The target is the DNA/RNA-binding protein Alba from a Thermoplasmata archaeon.

Target sequence: MTPRGGDDRPEIAYRETPTGHPIVFIGQKPTMTYVFQLVAQLHSGAGAVIVKARGNAIGKAVDVVEVVRRRLLQGQVTIGPISIDTERLTNRDGRDANVSSITISVARTASEPAPPAPPK

Starting minibinder sequence: PHFLDKLSIRQRKRLLEELIRKAARSPSFSKYLKDLFDIYGEVVDAMEAAEEGGEEEEIDKPFKLSPANRTRLEALIDRILNQ

Predicted structure:
């Protein structure tokens, strides 16, 4: 029963977050597009976001997470669990291919208290 | 101030990253997020276009934001740095 149906394309994303955290799938768009998506999702109240990538996109996934952690949300982001795996994907010609994958959990932290706002 | 009109793509990217870091420490972050990333996206798009076109020297020359984003940037600098 896997893969699904008569479609020979790989299954597009599935949700694996046990708490419903959003997933950012890293593809062929520029790194900064995914950086923007990651920050927007972290802001949208989820508190945590799953970044997932396969094959040649794995390096880009690490770049995305690191730009956010080191440059944009410095001190406000914790790298949570990271896992690697092998995924079986069905090519267009019906053959299976094994492809490496990475899953990176990214969370906002409360490690630094906000400074007091000045009176208005 | 008029110095904003002289900033390069690289300088604007660094400025926006600093503004994002400063705003992220504030309880008001959500107020600034959309405007900051709209401007940041324009600057990053310009940088990527210059790199893909083989015009990397343009990254260090003065760069003009769209008029709407220039206005938003001036307001963000005032609000984030004078809060």

The structures and binding effects described here are a prediction model's presumably sensible estimates, and none has been measured.

Mutating the binder's arginine 21 to asparagine lowers predicted affinity. Neither the starting design nor this mutant settles into a reliable position on the target, so contacts cannot explain the difference. The start remains the running best.

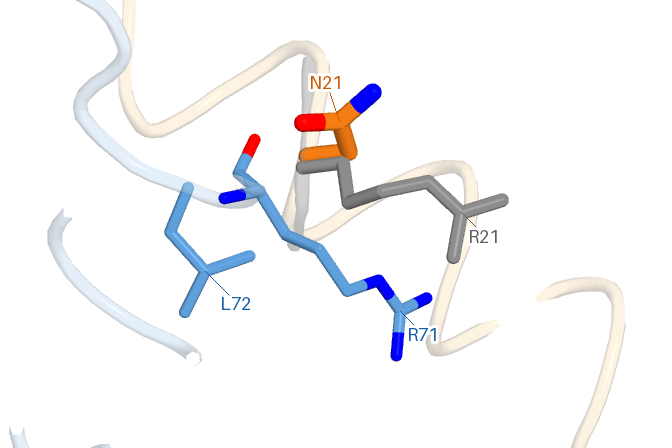
Arginine 21 to asparagine near target Arg71 and Leu72, with the old side chain in gray, the new one in orange and target residues in blue. Each close-up shows one of several predicted models, with close polar atoms joined by dashes; only those that persist from model to model count as bonds in the text.

With isoleucine 20 to methionine and alanine 24 to glutamine in the first helix, plus phenylalanine 29 to tyrosine in the second, computed binding goes down. The binding mode is still uncertain and no single mutation can be blamed. All three are discarded.

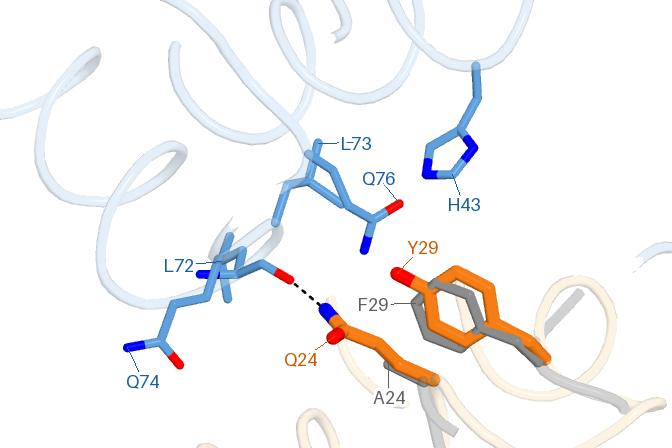
Phenylalanine 29 to tyrosine and alanine 24 to glutamine, with target His43, Leu72, Leu73, Gln74 and Gln76.

Alanine 24 to valine leaves predicted affinity about level. The slightly larger hydrophobic side chain does not produce a well-defined complex, and alanine stays.

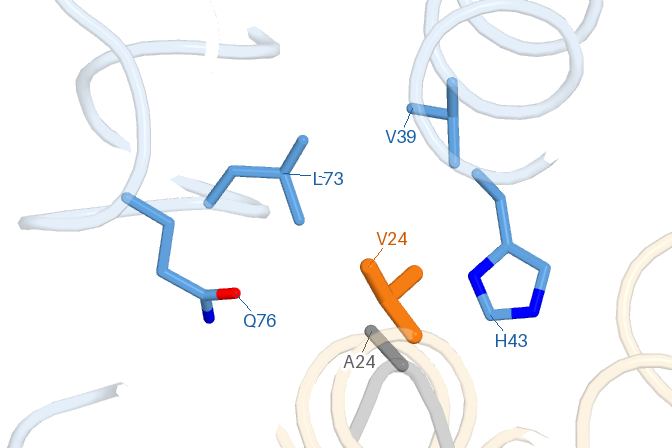
Alanine 24 to valine, with target Val39, His43, Leu73 and Gln76.

For lysine in place of phenylalanine 37, in the second helix, predicted affinity is higher. The binder now has a credible placement, with Lys37 resting against the target's Phe36. Lysine's hydrocarbon stem may cover the ring while its charged tip stays in water. This mutant becomes the running best.

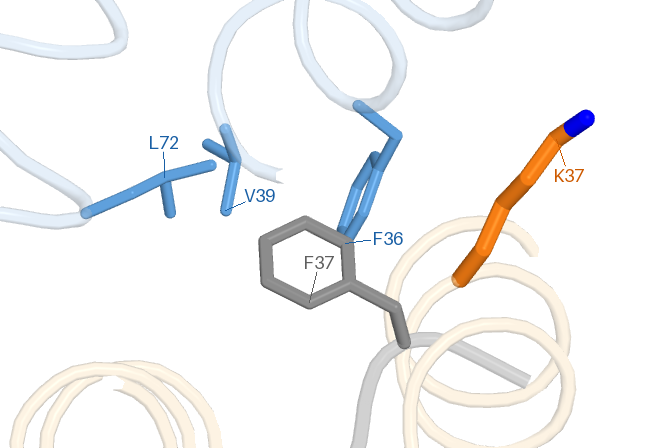
Phenylalanine 37 to lysine, with target Phe36, Val39 and Leu72.

Changing alanine 24 to tyrosine sends computed binding sharply up. Alanine offered only a backbone hydrogen bond to the target's His43. Tyrosine keeps that bond and lies against Val39, His43, Leu73 and Gln76, while the binder's Arg21 gains a hydrogen bond to the backbone of target Leu72. The ring probably fills a largely hydrophobic patch that alanine is too short to reach. Tyr24 is carried forward.

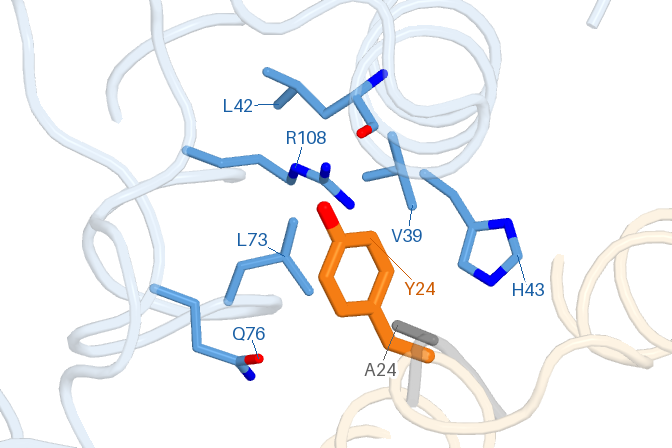
Alanine 24 to tyrosine, with target Val39, Leu42, His43, Leu73, Gln76 and Arg108.

Predicted affinity is much lower when serine 26 is changed to asparagine. In the loop between the first two helices, Ser26 makes a backbone hydrogen bond to the target's His43, whereas the mutant cannot be placed reliably. Asparagine has the same backbone atoms, so its side chain may disturb the loop shape that presents them. Serine is retained.

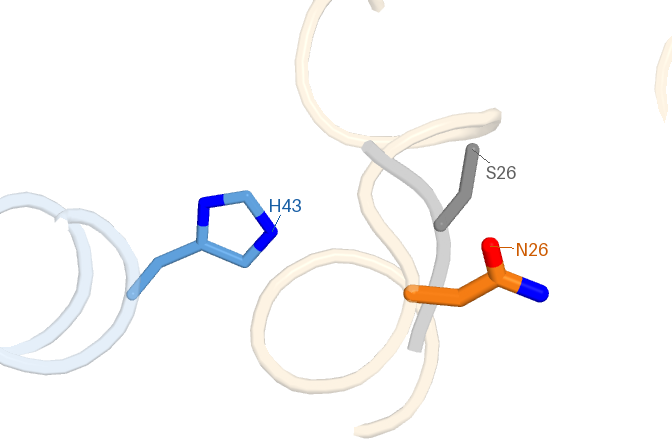
Serine 26 to asparagine, overlaid on the earlier pose beside target His43.

Methionine 47 to glutamate, in the second helix, brings computed binding far down. Neither residue touches the target consistently. Elsewhere, the binder's Glu17 gains a salt bridge to target Arg71, but Arg21 loses both its bond to the Leu72 backbone and its contact with Gln74. The effect seems indirect, perhaps because the new charge upsets packing between the binder's helices. The mutation is dropped.

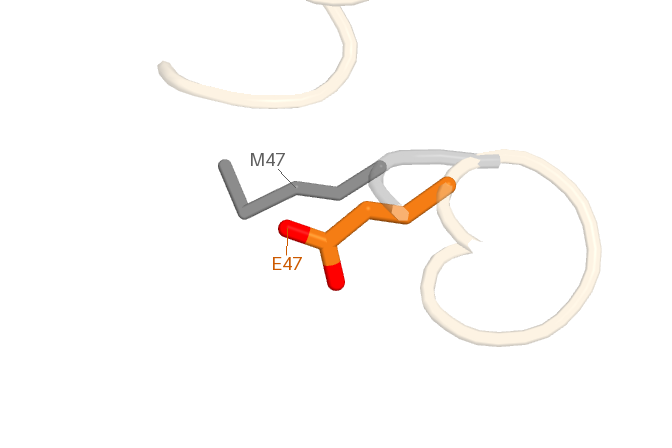
Methionine 47 to glutamate, with no target residue near enough to draw.

Combining arginine 21 to isoleucine with leucine 33 to isoleucine gives a much lower predicted affinity. Arg21 had hydrogen-bonded to the target's Gln74 and the backbone of Arg71 and Leu72, and Leu33 had lain against Phe36 and Ala40. The mutant has no dependable binding mode. Isoleucine's side chain cannot form those bonds, and its branching may fit poorly at 33, but the two effects cannot be separated. Neither mutation is kept.

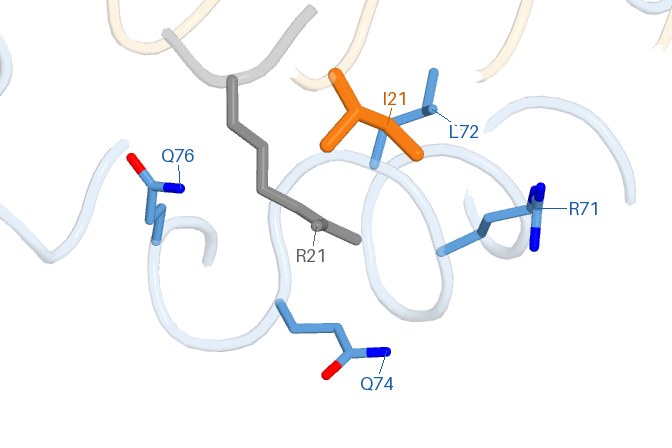
Arginine 21 to isoleucine, with target Arg71, Leu72, Gln74 and Gln76.

Computed binding drops steeply with glutamate 17 to isoleucine and arginine 21 to leucine. Glu17 only grazed the target's Arg71 and Leu72, while Arg21 supplied several hydrogen bonds, and without them the binder's placement becomes uncertain. The loss of arginine is a plausible cause, though it is not isolated here. The running best stands.

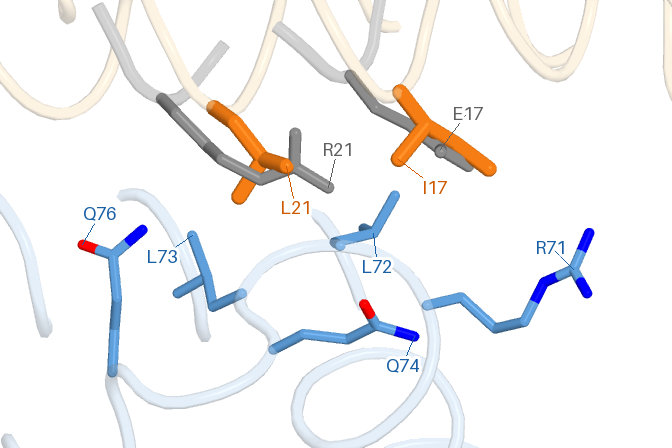
Arginine 21 to leucine and glutamate 17 to isoleucine, with target Arg71, Leu72, Leu73, Gln74 and Gln76.

Proline 27 to serine, serine 30 to methionine and glycine 41 to threonine together raise predicted affinity. Loop position 27 brushes the target's His43 both before and after. In the second helix, two positions without a steady contact acquire one: Met30 packs against target Ala40, and Thr41 lightly touches Met32. Added hydrophobic coverage may help, although the credit belongs to the set. All three enter the running best.

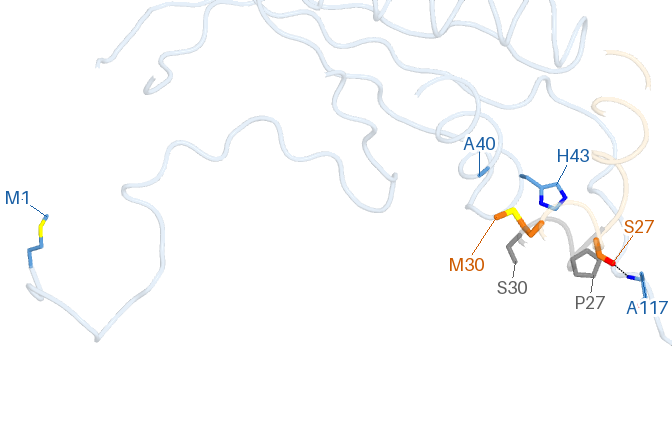
Serine 30 to methionine and proline 27 to serine, with target Met1, Ala40, His43 and Ala117.

Arginine 79 to lysine makes no appreciable difference to computed binding. The exchange preserves the charge at a fourth-helix position that has no lasting contact with the target, and it is not adopted.

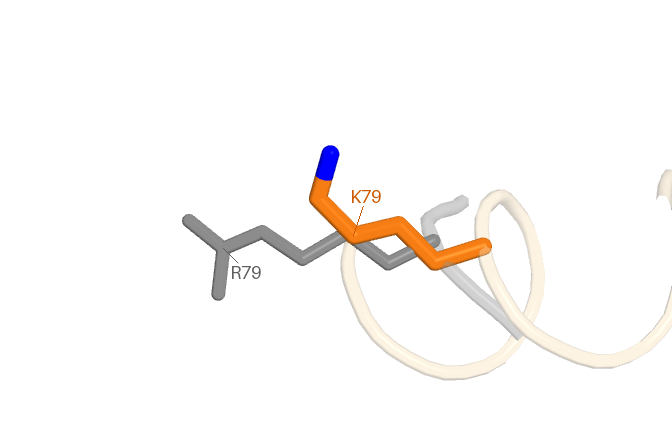
Arginine 79 to lysine, with no target residue within drawing range.

For arginine 21 to leucine, tyrosine 24 to tryptophan and phenylalanine 29 to methionine, predicted affinity is far lower. No reliable complex remains. The mutations remove Arg21's bonds to the target backbone, enlarge the ring beside target Val39, His43 and Leu73, and take away a second ring that lay on Val39 and His43. Any of these could be responsible, and all are set aside.

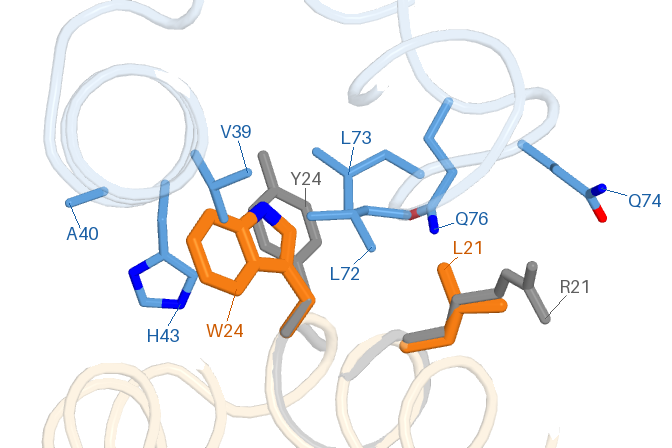
Tyrosine 24 to tryptophan and arginine 21 to leucine, overlaid on the earlier pose with target Val39, Ala40, His43, Leu72, Leu73, Gln74 and Gln76.

Computed binding holds roughly steady with phenylalanine 3 to aspartate, arginine 25 to alanine and threonine 41 to serine. Position 3 stays clear of the interface, position 25 gives up faint contacts with the target's Gln76 and Ala114, and Ser41 sits more closely on Met32. The binder's Arg21 also leaves target Gln74, and Tyr24 loses a hydrogen bond to the Leu42 backbone. These changes may be minor or may cancel, and the running best is unchanged.

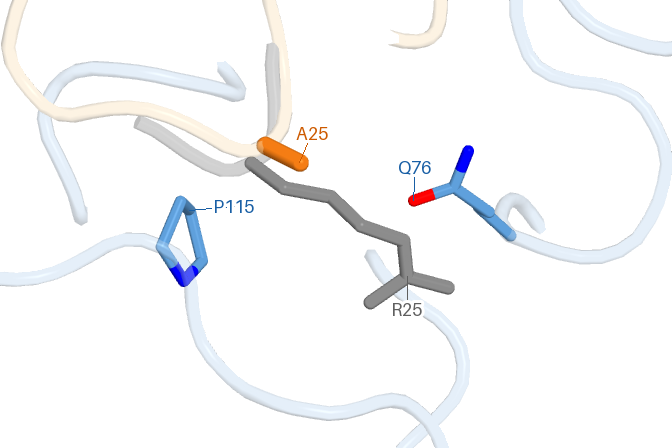
Arginine 25 to alanine, with target Gln76 and Pro115.

Tyrosine 24 to phenylalanine, paired with serine 26 to threonine, takes computed binding up. The ring loses its hydrogen bond to the target's Leu42 backbone and its contact with Gln76, but now packs against Leu42 and Arg108 as well as Val39, His43 and Leu73. Both positions keep their backbone bonds to His43, while the binder's Arg21 no longer rests on Gln74. The ring may seat better without its hydroxyl, and threonine, unlike asparagine, preserves a serine-like hydroxyl in the loop. Either could account for the gain, and both are carried forward.

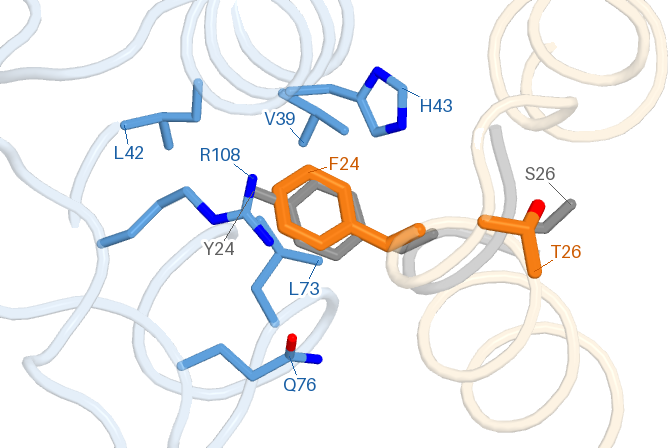
Tyrosine 24 to phenylalanine and serine 26 to threonine, with target Val39, Leu42, His43, Leu73, Gln76 and Arg108.

After glutamate 17 to aspartate and lysine 37 to leucine, predicted affinity is much lower. Asp17 keeps the contact with target Arg71, adds a salt bridge to it and touches Leu72. Leu37 lies on Phe36, as lysine did. The binder's Leu36 also reaches that ring, and its Tyr40 hydrogen-bonds to Arg71. These added contacts do not explain the decline, and the pair is rejected.

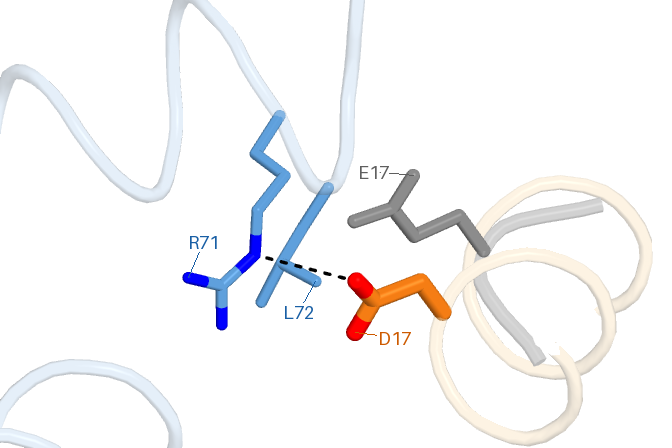
Glutamate 17 to aspartate, with target Arg71 and Leu72.

Glutamate 17 to tyrosine, phenylalanine 24 to proline and arginine 25 to isoleucine cause a large fall in computed binding. Glu17 had rested on the target's Arg71, Arg25 had skimmed Gln76, and Phe24 had filled the patch around Val39 and Leu73. The mutant's placement is now doubtful. Proline is a likely contributor, since it removes the aromatic ring and tends to break helices, but it is not tested alone. None of the three is kept.

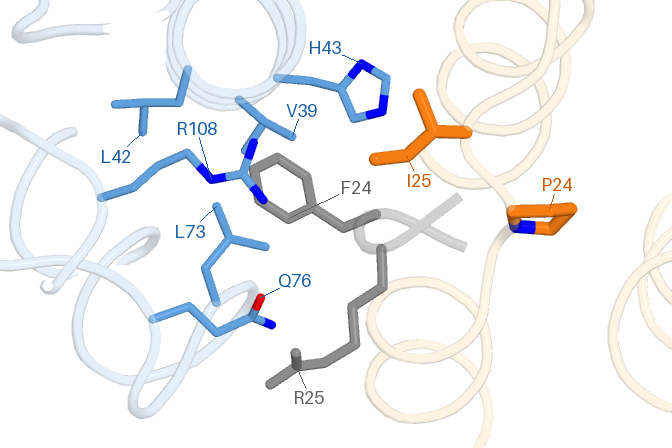
Phenylalanine 24 to proline and arginine 25 to isoleucine, overlaid on the earlier pose with target Val39, Leu42, His43, Leu73, Gln76 and Arg108.

With glutamate 18 to tyrosine, predicted affinity is essentially unchanged. Although close to interface residues in the first helix, neither side chain engages the target steadily. Glutamate stays.

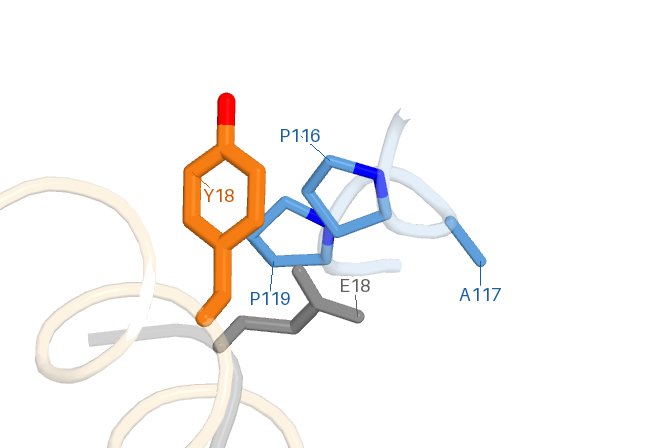
Glutamate 18 to tyrosine, with target Pro116, Ala117 and Pro119.

The best design overall carries Phe24, Thr26, Ser27, Met30, Lys37 and Thr41. Its predicted affinity is far higher than that of the start, and its interface is modelled with confidence.

Final sequence: PHFLDKLSIRQRKRLLEELIRKAFRTSSFMKYLKDLKDIYTEVVDAMEAAEEGGEEEEIDKPFKLSPANRTRLEALIDRILNQ

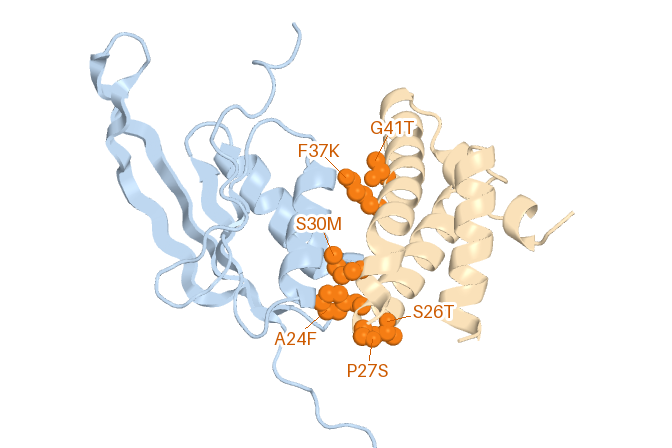
The whole final complex, with the target in pale blue, the binder in pale orange and side chains that differ from the start as orange spheres.

Against this target, the predictions favor phenylalanine or tyrosine at binder position 24, covering the patch around target Val39, Leu42, His43 and Leu73. They favor serine or threonine at 26, whose backbone bonds to His43, and arginine at 21, which reaches the Arg71 backbone. Hydrophobic surfaces supply most of the rest: binder Ile20 lies on target Phe36 and Leu72, Phe29 on Val39 and His43, Met30 on Ala40, Leu33 and the stem of Lys37 on Phe36, and Tyr40 on Met32, Phe36 and Leu72.

The predictions argue against small residues at 24, asparagine at 26, glutamate at 47 and replacing Arg21, which every mutant lacking it fares worse without. Proline or tryptophan at 24 and leucine at 37 are suspect, though seen only alongside other mutations. A salt bridge from position 17 to target Arg71 is no guarantee of higher predicted affinity, since both mutants that gain one fare much worse.